A tyrosine on a strand of the target, an OmpA family protein from an unclassified Synechococcus, stood out among the valines and leucines of the site. The binder was a nanobody, and each step mutated the best design so far, called the reference. All structures and outcomes were computed predictions, untested by experiment.

Target sequence, possibly a single domain: MPLFGSSGCCRSSSSKVRVYGILFAYDSDQIEAAAEPTLAEIAKLMRERTNLSILVVGHTDATGSFDYNLGLSRRRAEAVVNRLVQLGIEQRRLYPVGVGFSAPVASNTTEEGRAKNRRVELVDLAGGRIP

Starting nanobody: QLQLVESGGGLVQAGGSMRLSCAASGTIIKYFVGWHRQAPGKQRELVARIIVYITMYDDSVKGRFTISRDNTKNTVYLQMNSLKVEDTAVYYCAAQELPPGGARSGPPEYWGQGTQVTVSS

Backbone model:
Amino acid sequence: MPLFGSSGCCRSSSSKVRVYGILFAYDSDQIEAAAEPTLAEIAKLMRERTNLSILVVGHTDATGSFDYNLGLSRRRAEAVVNRLVQLGIEQRRLYPVGVGFSAPVASNTTEEGRAKNRRVELVDLAGGRIP
Amino acid sequence: QLQLVESGGGLVQAGGSMRLSCAASGTIIKYFVGWHRQAPGKQRELVARIIVYITMYDDSVKGRFTISRDNTKNTVYLQMNSLKVEDTAVYYCAAQELPPGGARSGPPEYWGQGTQVTVSS
Repeated sequence: MPLFGSSGCCRSSSSKVRVYGILFAYDSDQIEAAAEPTLAEIAKLMRERTNLSILVVGHTDATGSFDYNLGLSRRRAEAVVNRLVQLGIEQRRLYPVGVGFSAPVASNTTEEGRAKNRRVELVDLAGGRIP
Repeated sequence: QLQLVESGGGLVQAGGSMRLSCAASGTIIKYFVGWHRQAPGKQRELVARIIVYITMYDDSVKGRFTISRDNTKNTVYLQMNSLKVEDTAVYYCAAQELPPGGARSGPPEYWGQGTQVTVSS
């Protein structure tokens, strides 16, 4: 049972499912320069595995309305999709979805936690493990 | 053509628990799979859905309901705890294939027949 890819850049949560995270600044859907190496690694992996499809999940912290944050999270996911397409990945292999603040990974009561929630996660669809 | 069959419904006392199952006729890994419910005289509403490991819940059921899936059996479950009379409804399993390339999701394309859940006080 394969658990991880060859790179040490990103870790899957508990199985062969790979979850890569891209952080975003408050109220922003702009990809920061710090995310570029991760996106390049994902694009390289996708070129090597031609049947690999990726769920691109946008998240927000809990500041503001849920409806606004649904839109922002979707725009974050779309920004990542657009960047991967620029890196040569076929758009039809990328599945953006925005979930607002419905699935936090850290507390929304501290700025440290909110910063961790402002993210896009990239998840391997073909090898996904059921929770 | 994906087929969905629900089971597990019935009569349960308030405060009790019940587990619904949704068996799919084929692989469900690339689908949003969810549970919707329709109470008498009301519109059908989304209760919970799952894609891969990501789960989403309506606020009225958070902390009480848990959605999960077993890909080896092509089955999605809804564990319902601390049931209330207002949870009484027909529960439908529904599936929507993920739209590639950034297309917006429409409504679910595949529906089960539904299973009645009745919560008595």

Initially, the binder's CDR2 lay against target V17, V19, L55, V57, V99 and V123, and CDR1 touched target V97. CDR3 covered target Y95 and made a backbone hydrogen bond with neighbouring L94.

## Step 1: CDR2 and CDR3

Y53K+I54W+L98M+G102P left predicted binding about unchanged and was not kept. In a shifted pose, binder K53 lost the tyrosine's contacts with target valines, while the larger W54 reached beyond target V57 to L55, H59 and V123. Binder M98 added target L55, P102 met target Q91, and R104 formed a salt bridge with target E78. Gains and losses may have cancelled.

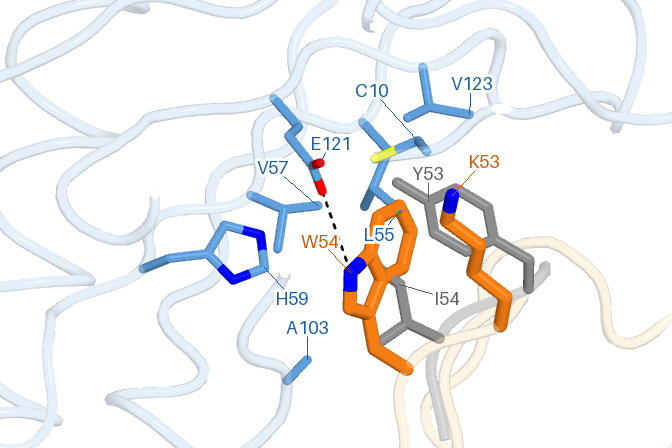
I54W and Y53K near target L55, V57, H59 and V123, with old side chains gray, new ones orange and target residues blue. The close-ups each come from a single predicted structure, whose polar contacts are dashed; the text counts only contacts that most of the models share.

## Step 2: position 54

I54N came out behind in the prediction. This CDR2 isoleucine had rested against target V57, and the mutant could not be placed reliably. A polar amide probably suited that hydrophobic spot poorly.

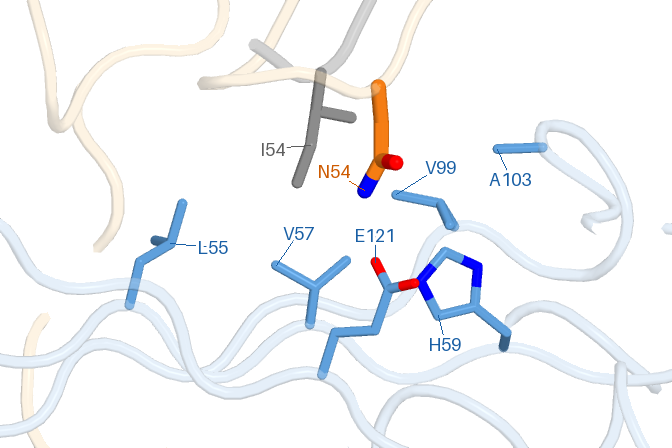
I54N beside target L55, V57 and V99.

## Step 3: positions 51 and 52

I51F+V52Y was expected to reduce affinity. In CDR2, I51 had contacted target L55, while V52 grazed target V123 and L125. No dependable binding arrangement emerged, possibly because adjacent aromatic rings crowded the loop.

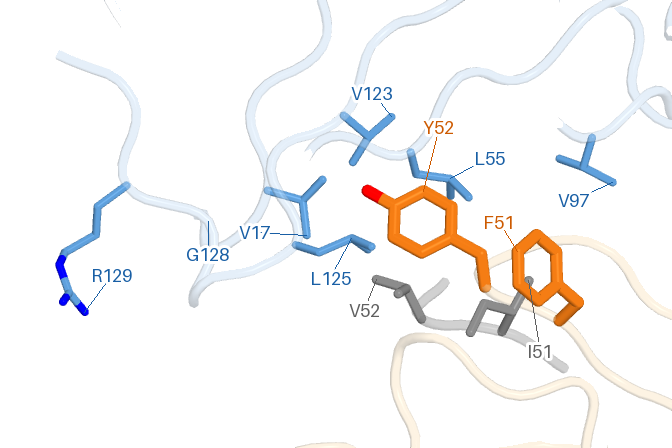
I51F and V52Y near target L55, V123 and L125.

## Step 4: position 32

F32Y made no clear difference to predicted binding, so the reference stood. With the added hydroxyl, this CDR1 ring only brushed target V97, apparently at little cost.

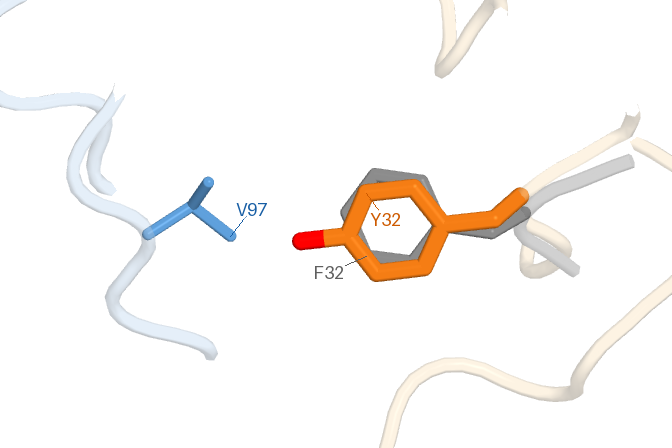
F32Y beside target V97.

## Step 5: CDR2 and CDR3

With V52Y+Y53S+L98F+P100E, predicted binding was reduced. The mutations replaced binder Y53 on the target's valines, and L98 and P100 against target Y95, leaving the nanobody's placement uncertain. Trading a rigid proline for a charged residue may have hurt, but no mutation was isolated.

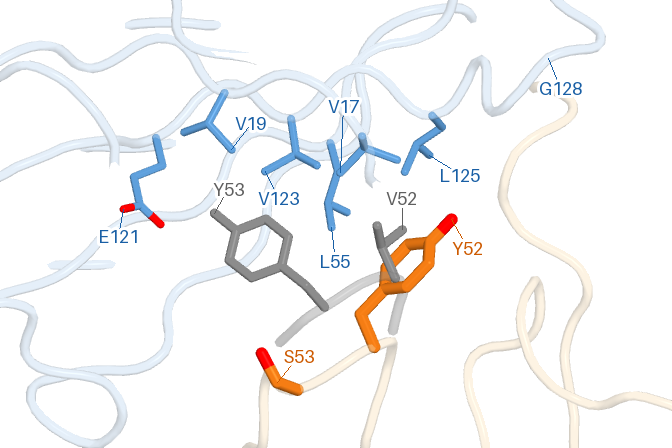
V52Y and Y53S near target V17, V19 and V123.

## Step 6: position 101

G101A came out ahead in the prediction and became the reference. The CDR3 glycine had hydrogen-bonded through its backbone to target Q91 and L94. Alanine kept the L94 bond and nestled against target Q91, L94 and P96. Its methyl group probably filled a small hollow and may also have steadied the loop.

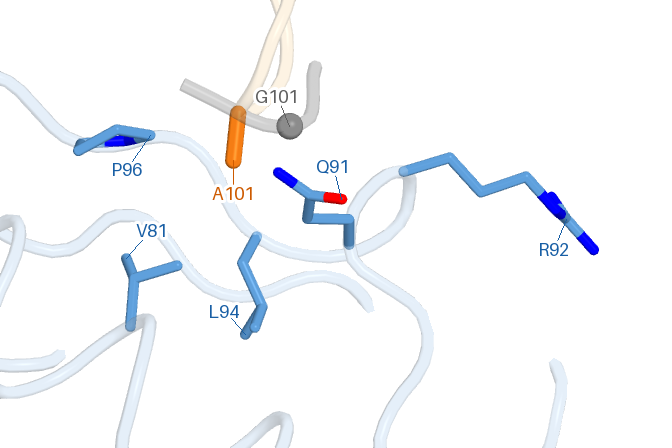
G101A among target Q91, L94 and P96.

## Step 7: positions 55 and 98

T55Y+L98E sharply reduced predicted binding. Binder T55 had hardly reached target S102, whereas L98 had lain against target L55 and Y95. The mutant had no reliable pose. Placing a charge on that nonpolar surface was a plausible cause, though the bulky tyrosine could have contributed.

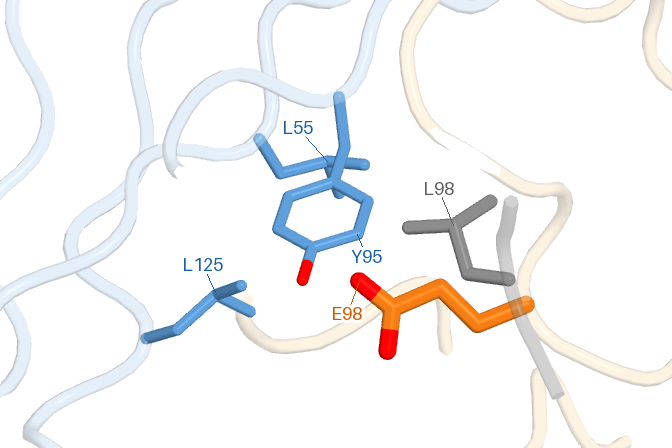
L98E beside target L55 and Y95.

## Step 8: all three CDRs

K30L+Y53L+A101F+G102T fell far behind in the prediction. In the reference, binder K30 touched target L125, Y53 hydrogen-bonded to target E121, and A101 fitted against target L94. The new contacts could not be established. Phenylalanine may have been too large for the alanine's niche, although the other mutations clouded that reading.

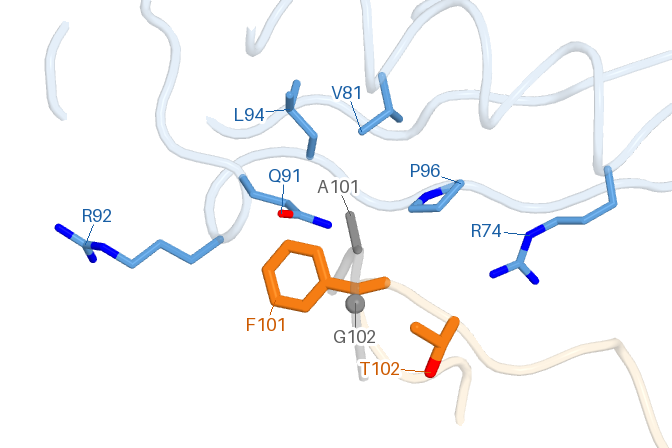
A101F and G102T near target Q91, L94 and P96.

## Step 9: position 53

After Y53Q, predicted binding was essentially unchanged, and the tyrosine stayed. Glutamine gave up the hydrogen bond to target E121 and the contact with P131, only skimming V17 and V19. Contacts with target I130 also disappeared, suggesting that none of these interactions was essential.

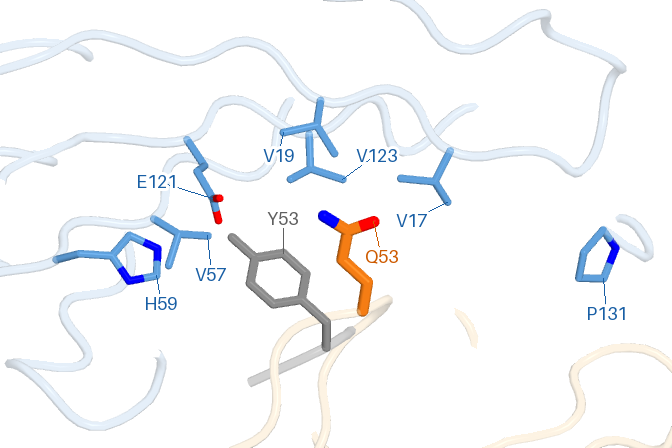
Y53Q near target V17, V19, E121 and P131.

## Step 10: positions 98 and 102

L98T+G102R was expected to lower affinity. Binder L98 had covered target L55 and Y95, with G102 just reaching target Q91, and the mutant found no convincing placement. Threonine may have offered too little hydrophobic surface, or arginine may have strained the loop.

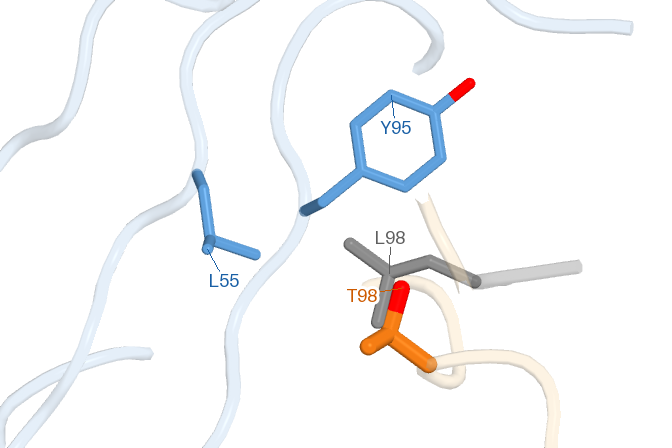
L98T beside target L55 and Y95.

## Step 11: position 29

I29L finished about level in the prediction and was not adopted. This CDR1 side chain moved from target I130 to L125, apparently exchanging one hydrophobic contact for a comparable one.

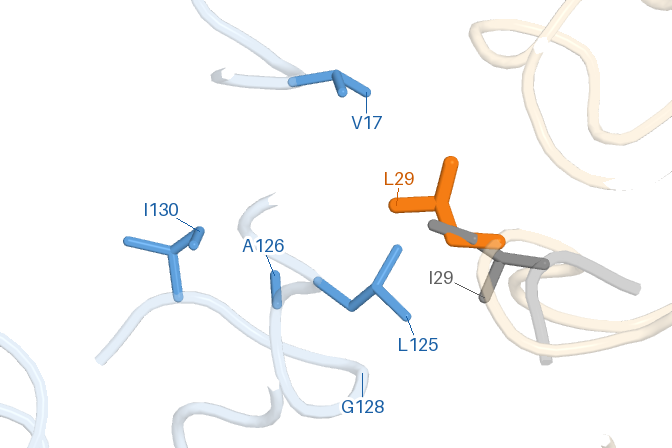
I29L near target L125 and I130.

## Step 12: position 99

P99L greatly improved predicted binding and was carried forward. Its own contacts did not explain the gain: proline had grazed target Y95, and leucine only grazed Y95 and P96. Elsewhere, binder K30 gained a hydrogen bond to target Y95, Y53 met target V19 and M56 met target S102, while contacts with target I130 were lost. Removing proline's backbone constraint may have let the loops settle better.

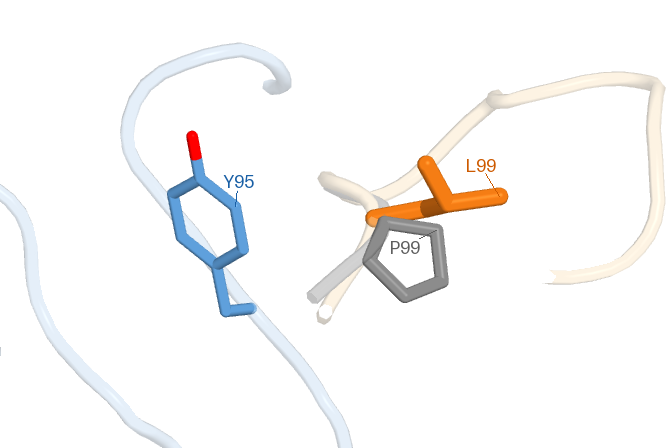
P99L beside target Y95.

## Step 13: CDR2 and CDR3

V52A+Y53T+M56I+L98I was expected to enhance affinity and became the reference. The smaller binder residues A52 and T53 loosened their contact with target V123, and the bond to target E121 disappeared. Binder I56 still met target V99 and S102, while I98 kept target Y95 and exchanged L55 for V97.

Binder F32 also reached target V99, and framework N71 hydrogen-bonded to the backbone of target A126. A trimmer CDR2 may have allowed a better overall fit, but the credit belonged to the whole set.

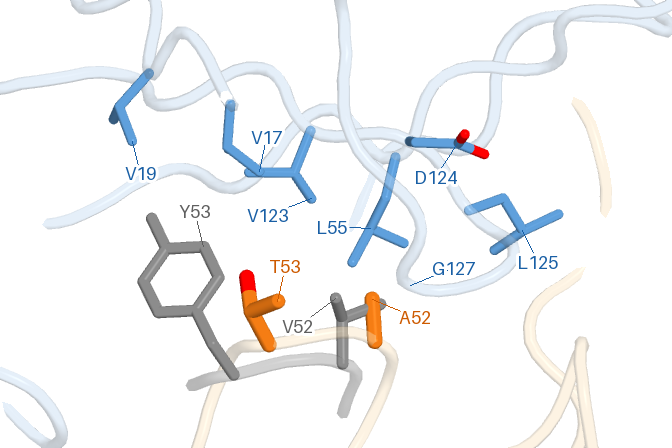
V52A and Y53T near target V123, L125 and G127.

## Step 14: all three CDRs

F32W+T53Y+I56M+A101G came out behind in the prediction. The pose shifted, and binder W32 kept target V99 but lost V97. Binder Y53 regained its bond to target E121, and M56 had the same partners as isoleucine. Binder G101 kept its backbone bond but no longer leaned on target Q91. Losing that methyl group was a plausible cost, given step 6.

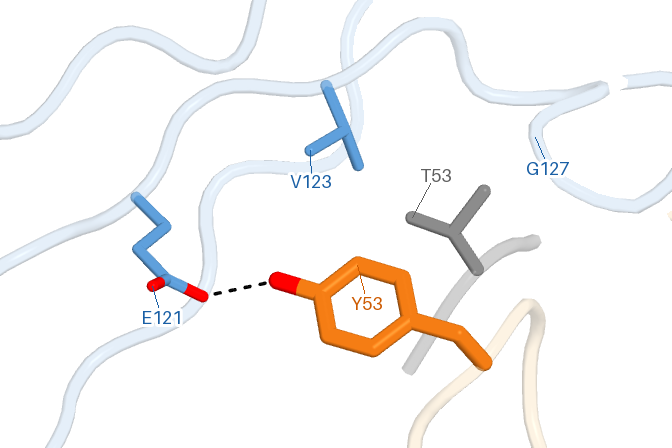
T53Y near target E121, V123 and G127.

## Step 15: position 99

L99I had little effect on predicted binding, and leucine was retained. Both side chains only skirted target Y95 and P96, consistent with the earlier gain coming from the removal of proline.

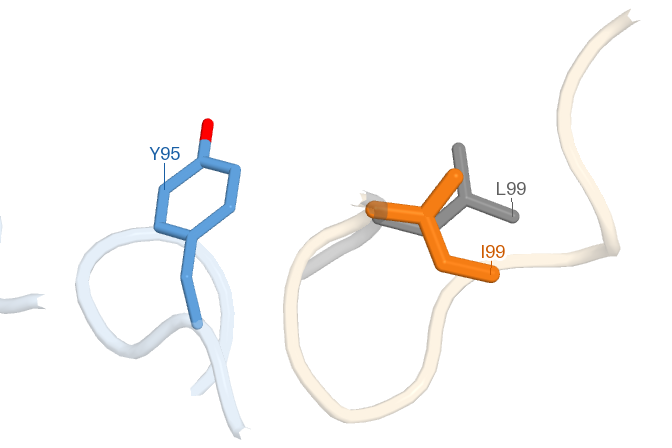
L99I beside target Y95.

## Step 16: position 56

I56F reduced predicted binding. The CDR2 ring kept target V99 and S102 and added A103, so lost contacts could not explain the result. An aliphatic side chain may have fitted this target loop more comfortably.

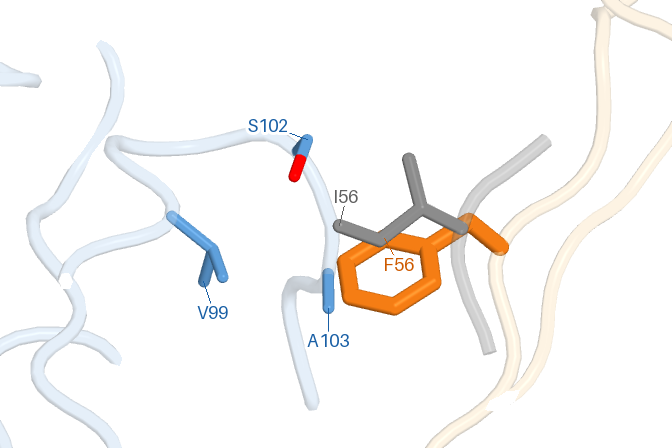
I56F against target V99, S102 and A103.

## Step 17: positions 32 and 108

With F32W+P108S, predicted binding was improved, and both mutations were kept. Binder W32 again held target V99 and let go of V97, while CDR3 position 108 made no lasting target contact before or after. The broader ring or a freer loop might have helped, but the contacts did not say which, and neither mutation was tried alone.

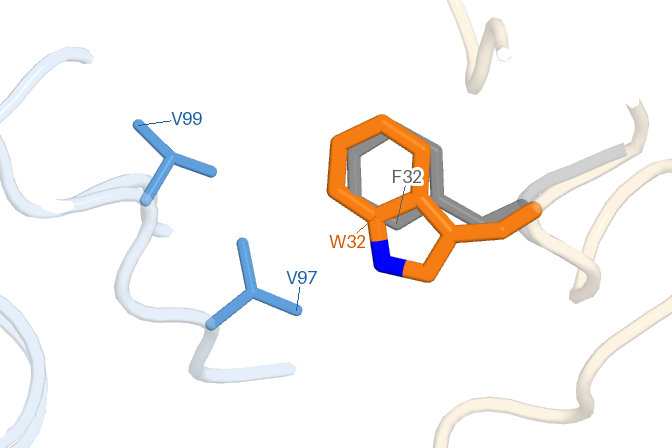
F32W beside target V97 and V99.

## The final design

The best design came from step 17: QLQLVESGGGLVQAGGSMRLSCAASGTIIKYWVGWHRQAPGKQRELVARIIATITIYDDSVKGRFTISRDNTKNTVYLQMNSLKVEDTAVYYCAAQEILPAGARSGPSEYWGQGTQVTVSS

It carried F32W+V52A+Y53T+M56I+L98I+P99L+G101A+P108S and came out far ahead of the starting nanobody in the prediction, with a confidently modelled interface.

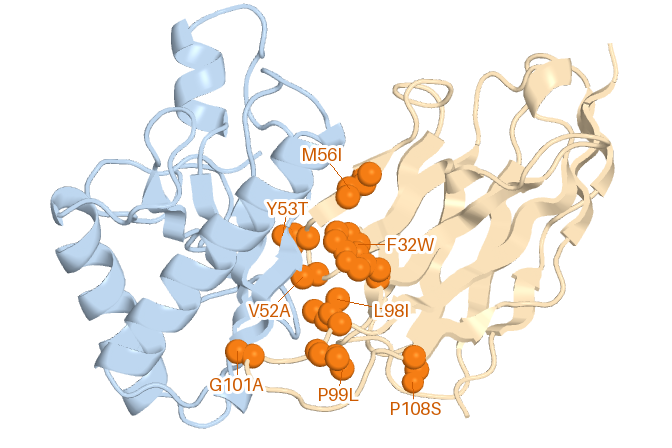
The final complex, with the target pale blue, the binder pale orange and side chains that differ from the start as orange spheres.

## What the target wanted

The predictions favored a CDR3 fitted closely around target Y95. That meant an aliphatic residue at binder position 98, with P100 retained beside it, and alanine at 101, bonded through its backbone to target L94. Leucine or isoleucine at binder position 99 was preferred to proline despite scant contact. From CDR1, K30 supplied a hydrogen bond to target Y95.

On the neighbouring hydrophobic surface, the favored design set binder I51, I54 and I56 against target L55, V57 and V99 respectively, with an aromatic ring at binder position 32. Binder positions 52 and 53 could be small, and the bond to target E121 appeared dispensable. At the edge, binder I29 and N71 held the target loop around A126.

The predictions argued most directly against asparagine at binder position 54, phenylalanine at 56, proline at 99 and glycine at 101. Polar or charged residues at 98 and aromatic rings at 51, 52 or 101 also looked best avoided, though that evidence came only from combined mutations.